# Substitutions in a minibinder against a Gemella bacteriocin immunity protein

Target, a bacteriocin immunity protein from Gemella: MFNYSPKEEEILIDLYNLILDKEVGIKERELYKKAILLIEKENEYYEAVLFQLAPALAYLARQKSISSNGGIFMTKISRFTNNSIGFYLFDSILKK

Starting minibinder, 93 residues: SQDAKAIIKFLKNQIKKLEEDKAGALDSIRKLKKPFKDDEELDKKFDELIDLVIEYAEVESKGDDDAKEKKKEIKEKAEDVVDEIEEELEKLN

The predicted pose of the binder on its target:
């Protein structure tokens, strides 16, 4: 917790706000919950998580299944879509 | 101690505010957790509290016929967790 940079903390705050957003759908919310779990409990570096979360959100957006605030967040982290290694950390959520 | 009483009063206020400001309540609880990260039991109790706030939001978003009753139950569970946090804080004195 005390080791998070200001940029990392900003991302965590964004993710928590998205989880609390009533307009965020079930799959989208599960993506954010998984991302938080990976960062806070699995000690994954947040940019490594964003490299998979961004393409997962893009996939969901192409199916017209992303909230307005999720779209804003996706734009904020859009630089992470350019180096996609897929979104295998999120496959179980998206393929339900 | 006096610090424990202040923490508990603060946490109870955040639970009361969930319908008005879930994001503010969650953020405040996350920040208050930080000093206790190395206390395994307290860290766990704060995580339980955070999970209940998230569950509150999920129940609200789903909007089932029993959402009001579920939200009430979640707030009651959150108050129980705050009582457990108080018990753990008293052990530190």
């Amino acid at each position: 917790m005390f080791n998070y940079s200001p940029k990392e903390e900003e991302i965590l705050i964004d993710l928590y706000n998205l989880i609390l957003d009533k307009e965020v759908g079930i799959k989208e919310r599960e993506l954010y919950k998984k991302a938080i779990l990976l960062i806070e409990k699995e000690n994954e570096y947040y940019e490594a998580v964003l490299f998979q979360l961004a393409p997962a959100l893009a996939y969901l957006a192409r199916q017209k299944s992303i909230s307005s605030n999720g779209g804003i967040f996706m734009t904020k982290i859009s630089r992470f879509t350019n180096n996609s290694i897929g979104f295998y950390l999120f496959d179980s959520i998206l393929k339900k | 101690s006096q610090d424990a009483k202040a923490i508990i009063k603060f946490l109870k206020n955040q639970i009361k505010k969930l319908e008005e400001d879930k994001a503010g309540a969650l953020d405040s609880i996350r920040k208050l957790k930080k000093p206790f990260k190395d206390d395994e039991e307290l860290d766990k109790k704060f995580d339980e509290l955070i999970d209940l706030v998230i569950e509150y939001a999920e129940v609200e978003s789903k909007g089932d016929d029993d959402a009001k009753e579920k939200k009430k139950e979640i707030k009651e569970k959150a108050e129980d967790v705050v009582d457990e946090i108080e018990e753990e804080l008293e052990k530190l004195n």

The site on the target comprises helical residues E9, L12, I13, Y16, N17, I19, L20, R29, K33, E40 and K41, and loop residues F2, N3, Y4 and K22. All structures and binding effects described here are computed, not measured.

Each mutant is made from and compared with the parent sequence, the best design up to that point. The first parent is the starting binder, which the model cannot place reliably on the target.

## G to K at position 24, R to L at position 30, P to K at position 35

This mutant replaces binder G24 and R30 in helix 2 and P35 in the following loop, none with defined contacts. According to the structural model, the substitutions decrease binding. Placement stays uncertain, so no contact explains the loss, and the parent is kept.

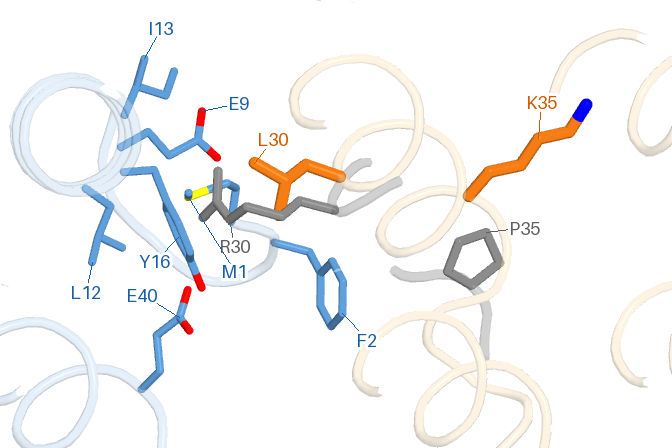
R to L at position 30 and P to K at position 35, with old side chains gray, new ones orange, and target residues including F2, E9 and Y16 blue. The close-ups each come from a single predicted structure, whose polar contacts are dashed; the text counts only contacts that most of the models share.

## I to L at position 50, I to H at position 54, S to Y at position 61

These substitutions reshape one face of binder helix 3, whose contacts are unknown, and add two rings. Predicted affinity weakens. No dependable arrangement emerges, and the mutant is dropped.

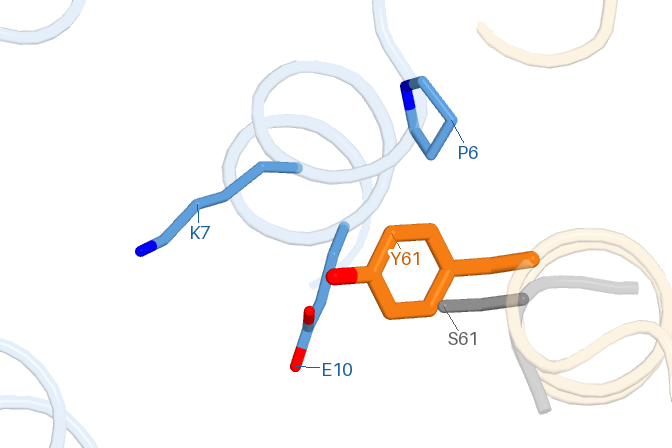
S to Y at position 61 near target P6, K7 and E10, with the parent laid onto the mutant's pose.

## R to A at position 30, P to L at position 35

Nonpolar residues replace the binder's charged R30 and rigid P35, neither with an assigned partner. The pair is predicted to weaken binding. The complex remains unresolved, and the parent stands.

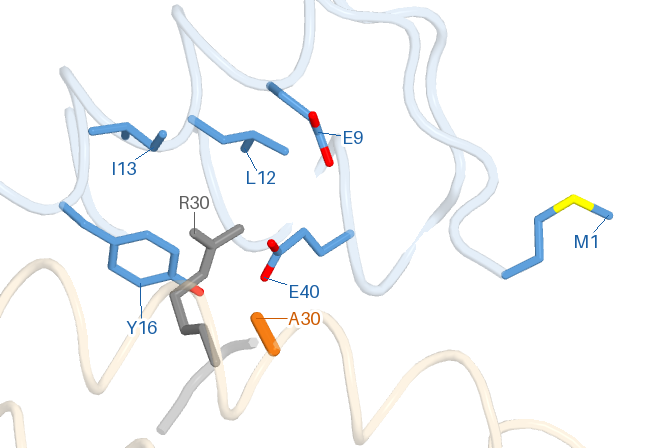
R to A at position 30, with target E9, Y16 and E40.

## A to P at position 23

Proline replaces binder A23, early in helix 2 and without established contacts. This substitution is expected to leave affinity roughly intact. Placement is still unreliable, and alanine stays.

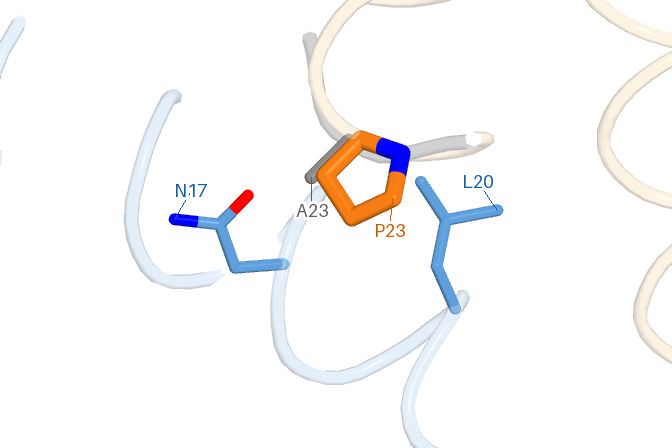
A to P at position 23, beside target N17 and L20.

## L to F at position 26

Binder L26 in helix 2, its partners undetermined, becomes a larger aromatic residue. According to the structural model, this decreases binding. Bulk may be unwelcome, though no trustworthy complex shows a clash. Leucine is retained.

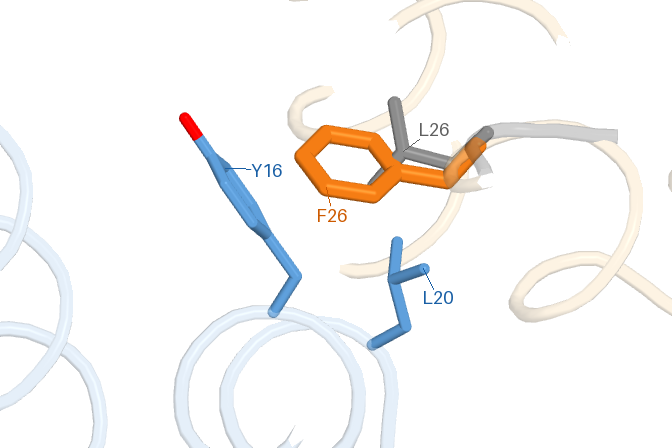
L to F at position 26, beside target Y16 and L20.

## L to W at position 26, R to H at position 30, D to E at position 47

This mutant puts rings at binder positions 26 and 30 and lengthens acidic D47 in helix 3, all without known partners. Computed affinity falls. The interface is too uncertain to suggest a cause, and the parent is unchanged.

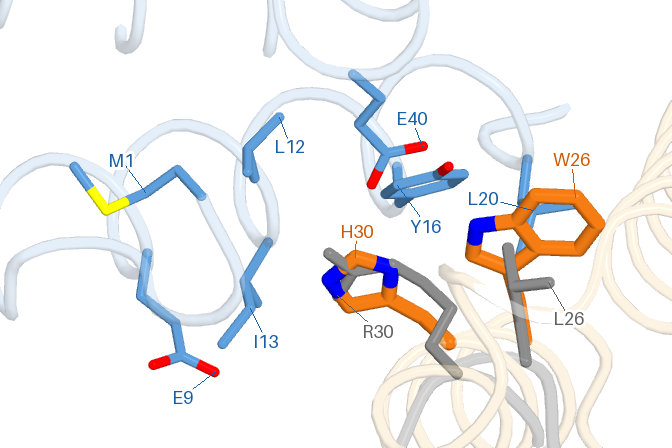
L to W at position 26 and R to H at position 30, with target E9, Y16, L20 and E40.

## D to G at position 27, K to Y at position 37, A to E at position 57

Binder D27, K37 and A57 lie in helix 2, the loop and helix 3, respectively, with contacts undefined. Replacing them weakens modelled binding. The mutant finds no convincing placement and is set aside.

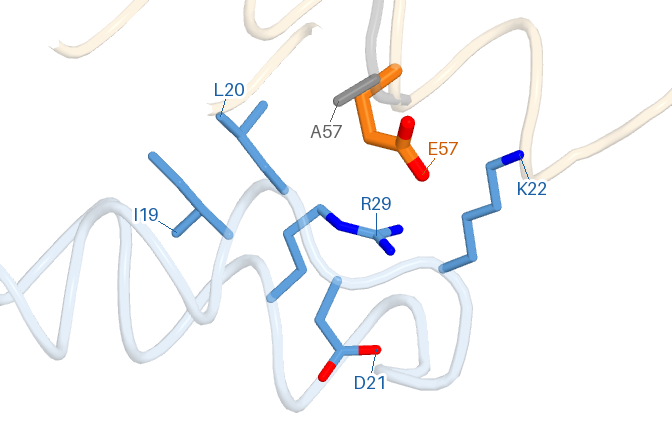
A to E at position 57, with target I19, L20, K22 and R29.

## K to M at position 37, D to H at position 47, E to D at position 58

The binder loses the charges of K37 and D47 and shortens E58 in helix 3, none with identifiable partners. These substitutions are expected to lower affinity. The geometry remains doubtful, and none is adopted.

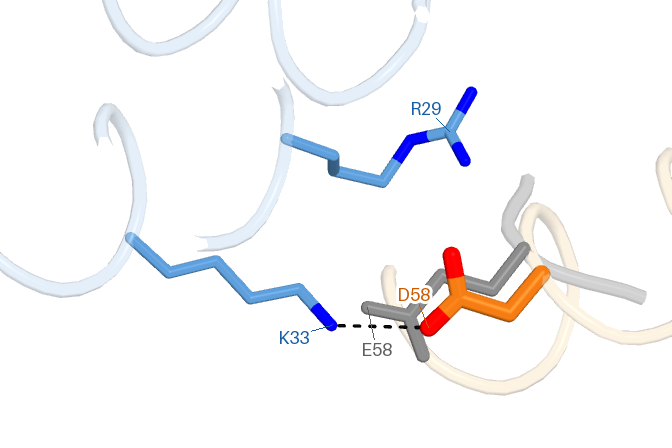
E to D at position 58, beside target R29 and K33.

## S to A at position 61

This substitution removes the hydroxyl from binder S61 in helix 3, whose contacts are undefined. According to the structural model, it increases binding. The binder now takes a credible position, with A61 resting against target K22. A small nonpolar group probably suits the lysine's hydrocarbon stem, and alanine also favors a helix more than serine does. This mutant becomes the parent sequence.

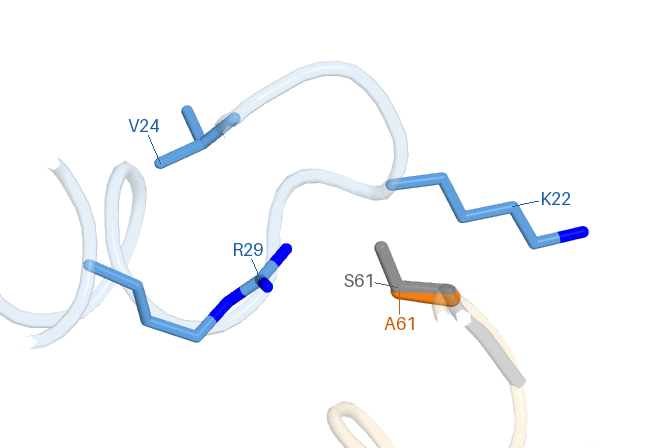
S to A at position 61, with target K22, V24 and R29.

## A to Y at position 23, D to M at position 47

Binder A23 only grazes target N17 and L20, while binder D47 forms a salt bridge with target K41. With tyrosine and methionine in their places, predicted affinity weakens sharply. The model can no longer position the binder reliably. Crowding by tyrosine, loss of the charge pair, or both could be responsible. The parent is kept.

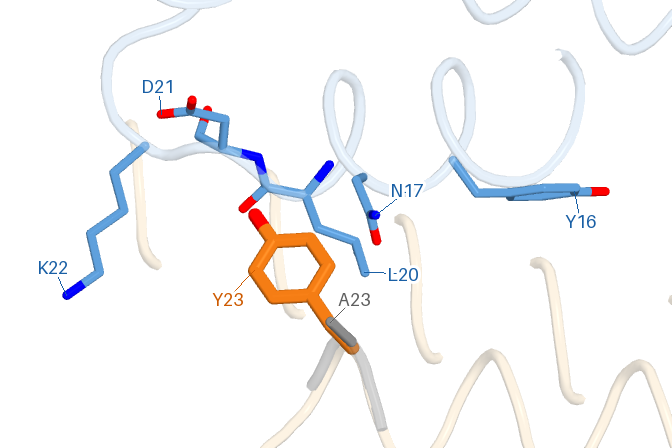
A to Y at position 23 near target Y16, N17 and L20, with the mutant laid onto the parent's pose.

## L to V at position 26, D to I at position 43

Binder L26 lies against target Y16 and L20, and binder D43 in helix 3 forms a salt bridge with target K41. Replacing them with valine and isoleucine is predicted to improve binding greatly.

Binder V26 keeps the same partners, while I43 makes no persistent contact in this model. The smaller valine may fit the hydrophobic patch better, consistent with the poorer predictions for mutants carrying phenylalanine or tryptophan there. Neither substitution is tested alone, however, so the gain belongs to the pair. Both enter the parent sequence.

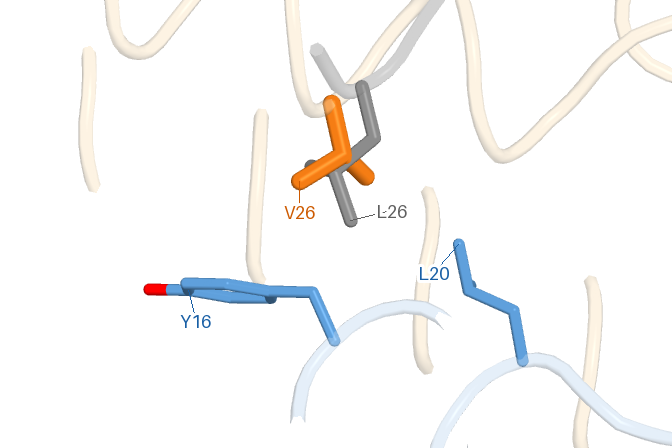
L to V at position 26, beside target Y16 and L20.

## F to L at position 46

Leucine replaces binder F46, a helix 3 residue with no lasting target contact. This substitution is expected to leave affinity essentially intact. Leucine does not engage the target either, which probably explains the tolerance. Phenylalanine stays.

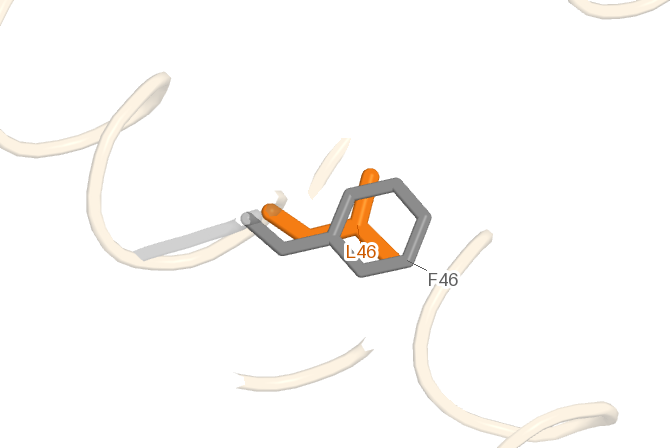
F to L at position 46, with no target residue close enough to draw.

## A to P at position 4, K to A at position 62, K to E at position 77

Binder A4, K62 and K77 sit in helices 1, 3 and 4, and none consistently touches the target. According to the structural model, replacing them increases binding. The new residues also lack stable target contacts, so the cause is unclear. A more negative binder might suit the site's lysines and arginine, or the fold might shift subtly. All three are carried forward.

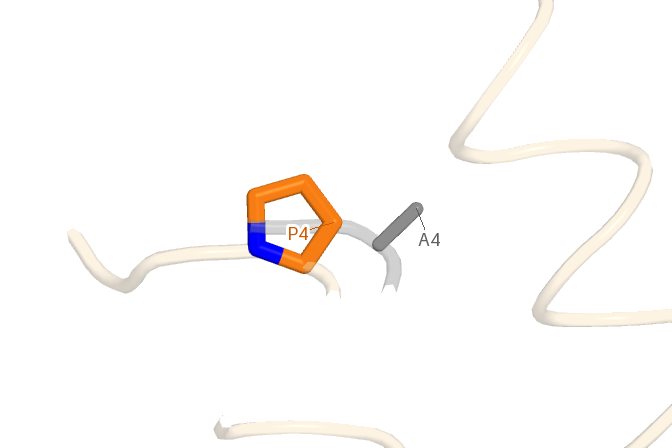
A to P at position 4, with no target residue within drawing range.

## K to F at position 37, I to T at position 54

Binder K37 leans on target F2, and binder I54 meets target I19. With phenylalanine and threonine substituted, computed affinity weakens. Both contacts persist, and binder I50 and E58 gain packing against target Y16 and K33, respectively, so extra contacts need not mean a better design. Smaller, polar threonine may cover target I19 less well, but its effect is not isolated. The parent stands.

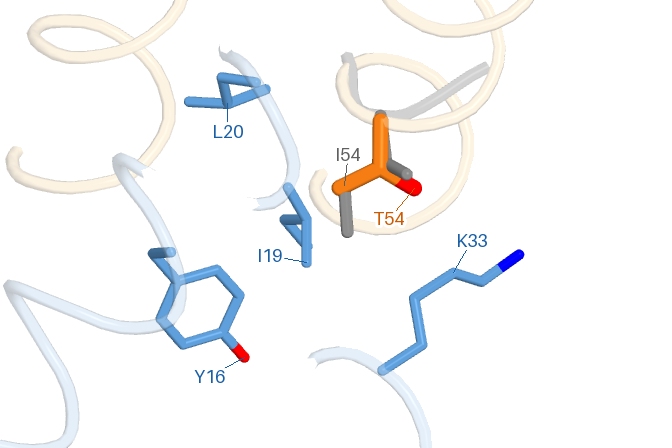
I to T at position 54, with target Y16, I19, L20 and K33.

## Q to Y at position 14, A to P at position 23, E to K at position 40

Binder Q14 in helix 1 and E40 in helix 3 have no regular target partners, while binder A23 brushes target N17 and L20. The three substitutions have no appreciable effect on predicted binding. Binder P23 settles against target L20 and binder I50 against target Y16, whereas the new tyrosine and lysine remain unengaged. Proline again appears tolerated, but the parent is retained.

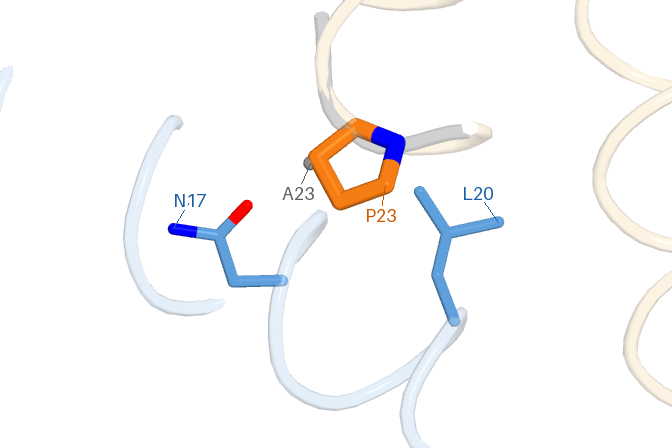
A to P at position 23, beside target N17 and L20.

## K to M at position 37, D to Q at position 47

This mutant neutralizes binder K37, which contacts target F2, and binder D47, which pairs with target K41. The substitutions are expected to lower affinity. Methionine still meets target F2, but binder K33 and I43, which touch that ring in the current parent, lose it. Glutamine contacts target K41 without a salt bridge. Either loss could matter, and the mutant is dropped.

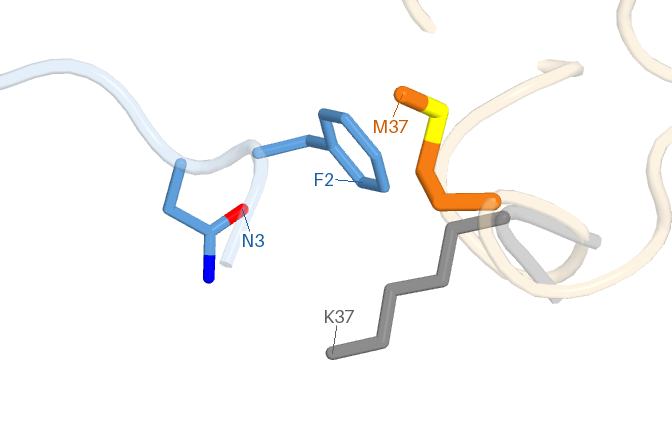
K to M at position 37, beside target F2 and N3.

## E to K at position 40

The charge of binder E40, which has no sustained target contact, is now reversed on its own. According to the structural model, binding is about unaffected. Lysine finds no steady partner either, suggesting that charge matters little here. Glutamate stays.

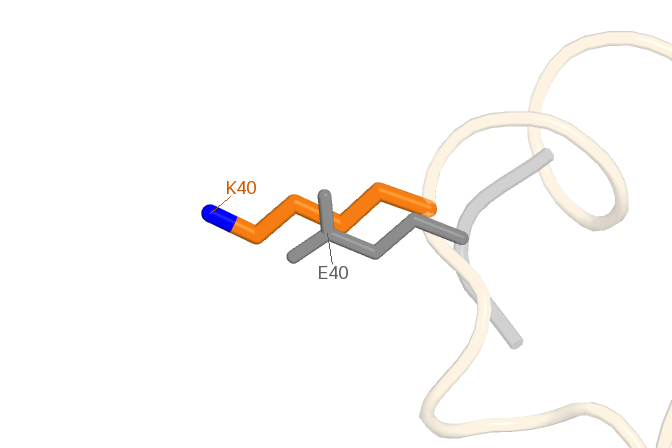
E to K at binder position 40, with no target residue near enough to show.

## A to G at position 57

Glycine removes the methyl group with which binder A57 touches target L20. Predicted affinity drops steeply. The position no longer holds any target contact. Lost hydrophobic packing is a likely cause, and glycine's flexibility may also destabilize helix 3. Alanine is kept.

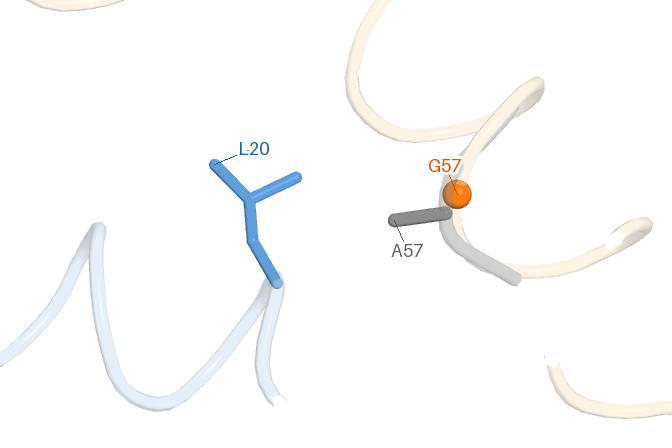
A to G at position 57, beside target L20.

## A to E at position 61

Binder A61, which rests against target K22, becomes a longer, charged residue. This greatly weakens modelled binding. Glutamate keeps that contact and adds a salt bridge to target R29, while binder K34 gains one to target E9. However, binder K22 and A57 both lose target L20. The larger side chain probably displaces the binder, costing more in hydrophobic packing than the charge pairs return. The parent is unchanged.

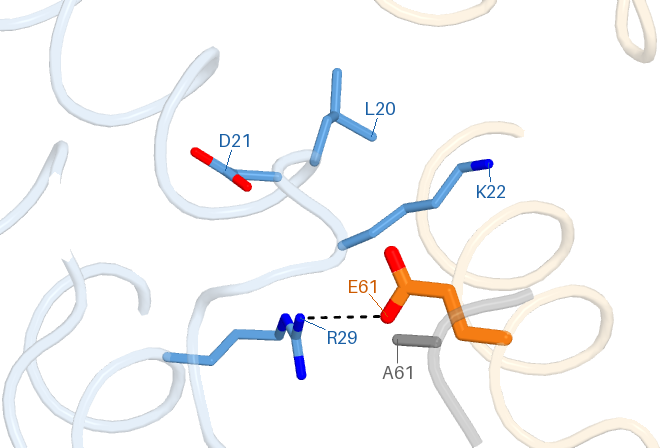
A to E at position 61, with target L20, D21, K22 and R29.

## The resulting design and what the target favors

Best design overall: SQDPKAIIKFLKNQIKKLEEDKAGAVDSIRKLKKPFKDDEELIKKFDELIDLVIEYAEVEAAGDDDAKEKKKEIKEEAEDVVDEIEEELEKLN

It carries A to P at position 4, L to V at position 26, D to I at position 43, S to A at position 61, K to A at position 62 and K to E at position 77. It is predicted to bind far better than the starting binder, and its interface is modelled with confidence.

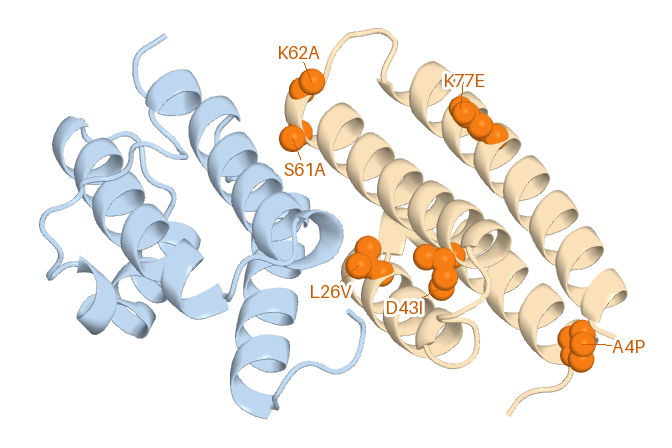
The whole final complex, with the target pale blue, the binder pale orange and side chains that differ from the start as orange spheres.

The predictions favor compact nonpolar side chains at the center of the interface. Binder V26 covers target Y16 and L20, binder I54 meets target I19, and binder K22 and A57 flank target L20. Binder A61 rests on target K22. At the edge, binder K33, K37 and I43 gather around target F2, probably offering hydrocarbon surface to its ring.

Around this center, the predictions favor complementary charges. Binder R30 pairs with target E9 and E40 while lying against target Y16. Binder D47 pairs with target K41, and binder E58 pairs with target K33 while touching target R29. Every mutant altering these binder residues fares worse in the model, although each also carries other substitutions.

The clearest predicted preferences are for alanine over glycine at position 57, alanine over serine or glutamate at position 61, and an aliphatic over an aromatic side chain at position 26. The models favor designs that keep these close fits and avoid trading the packing around target L20 for additional salt bridges.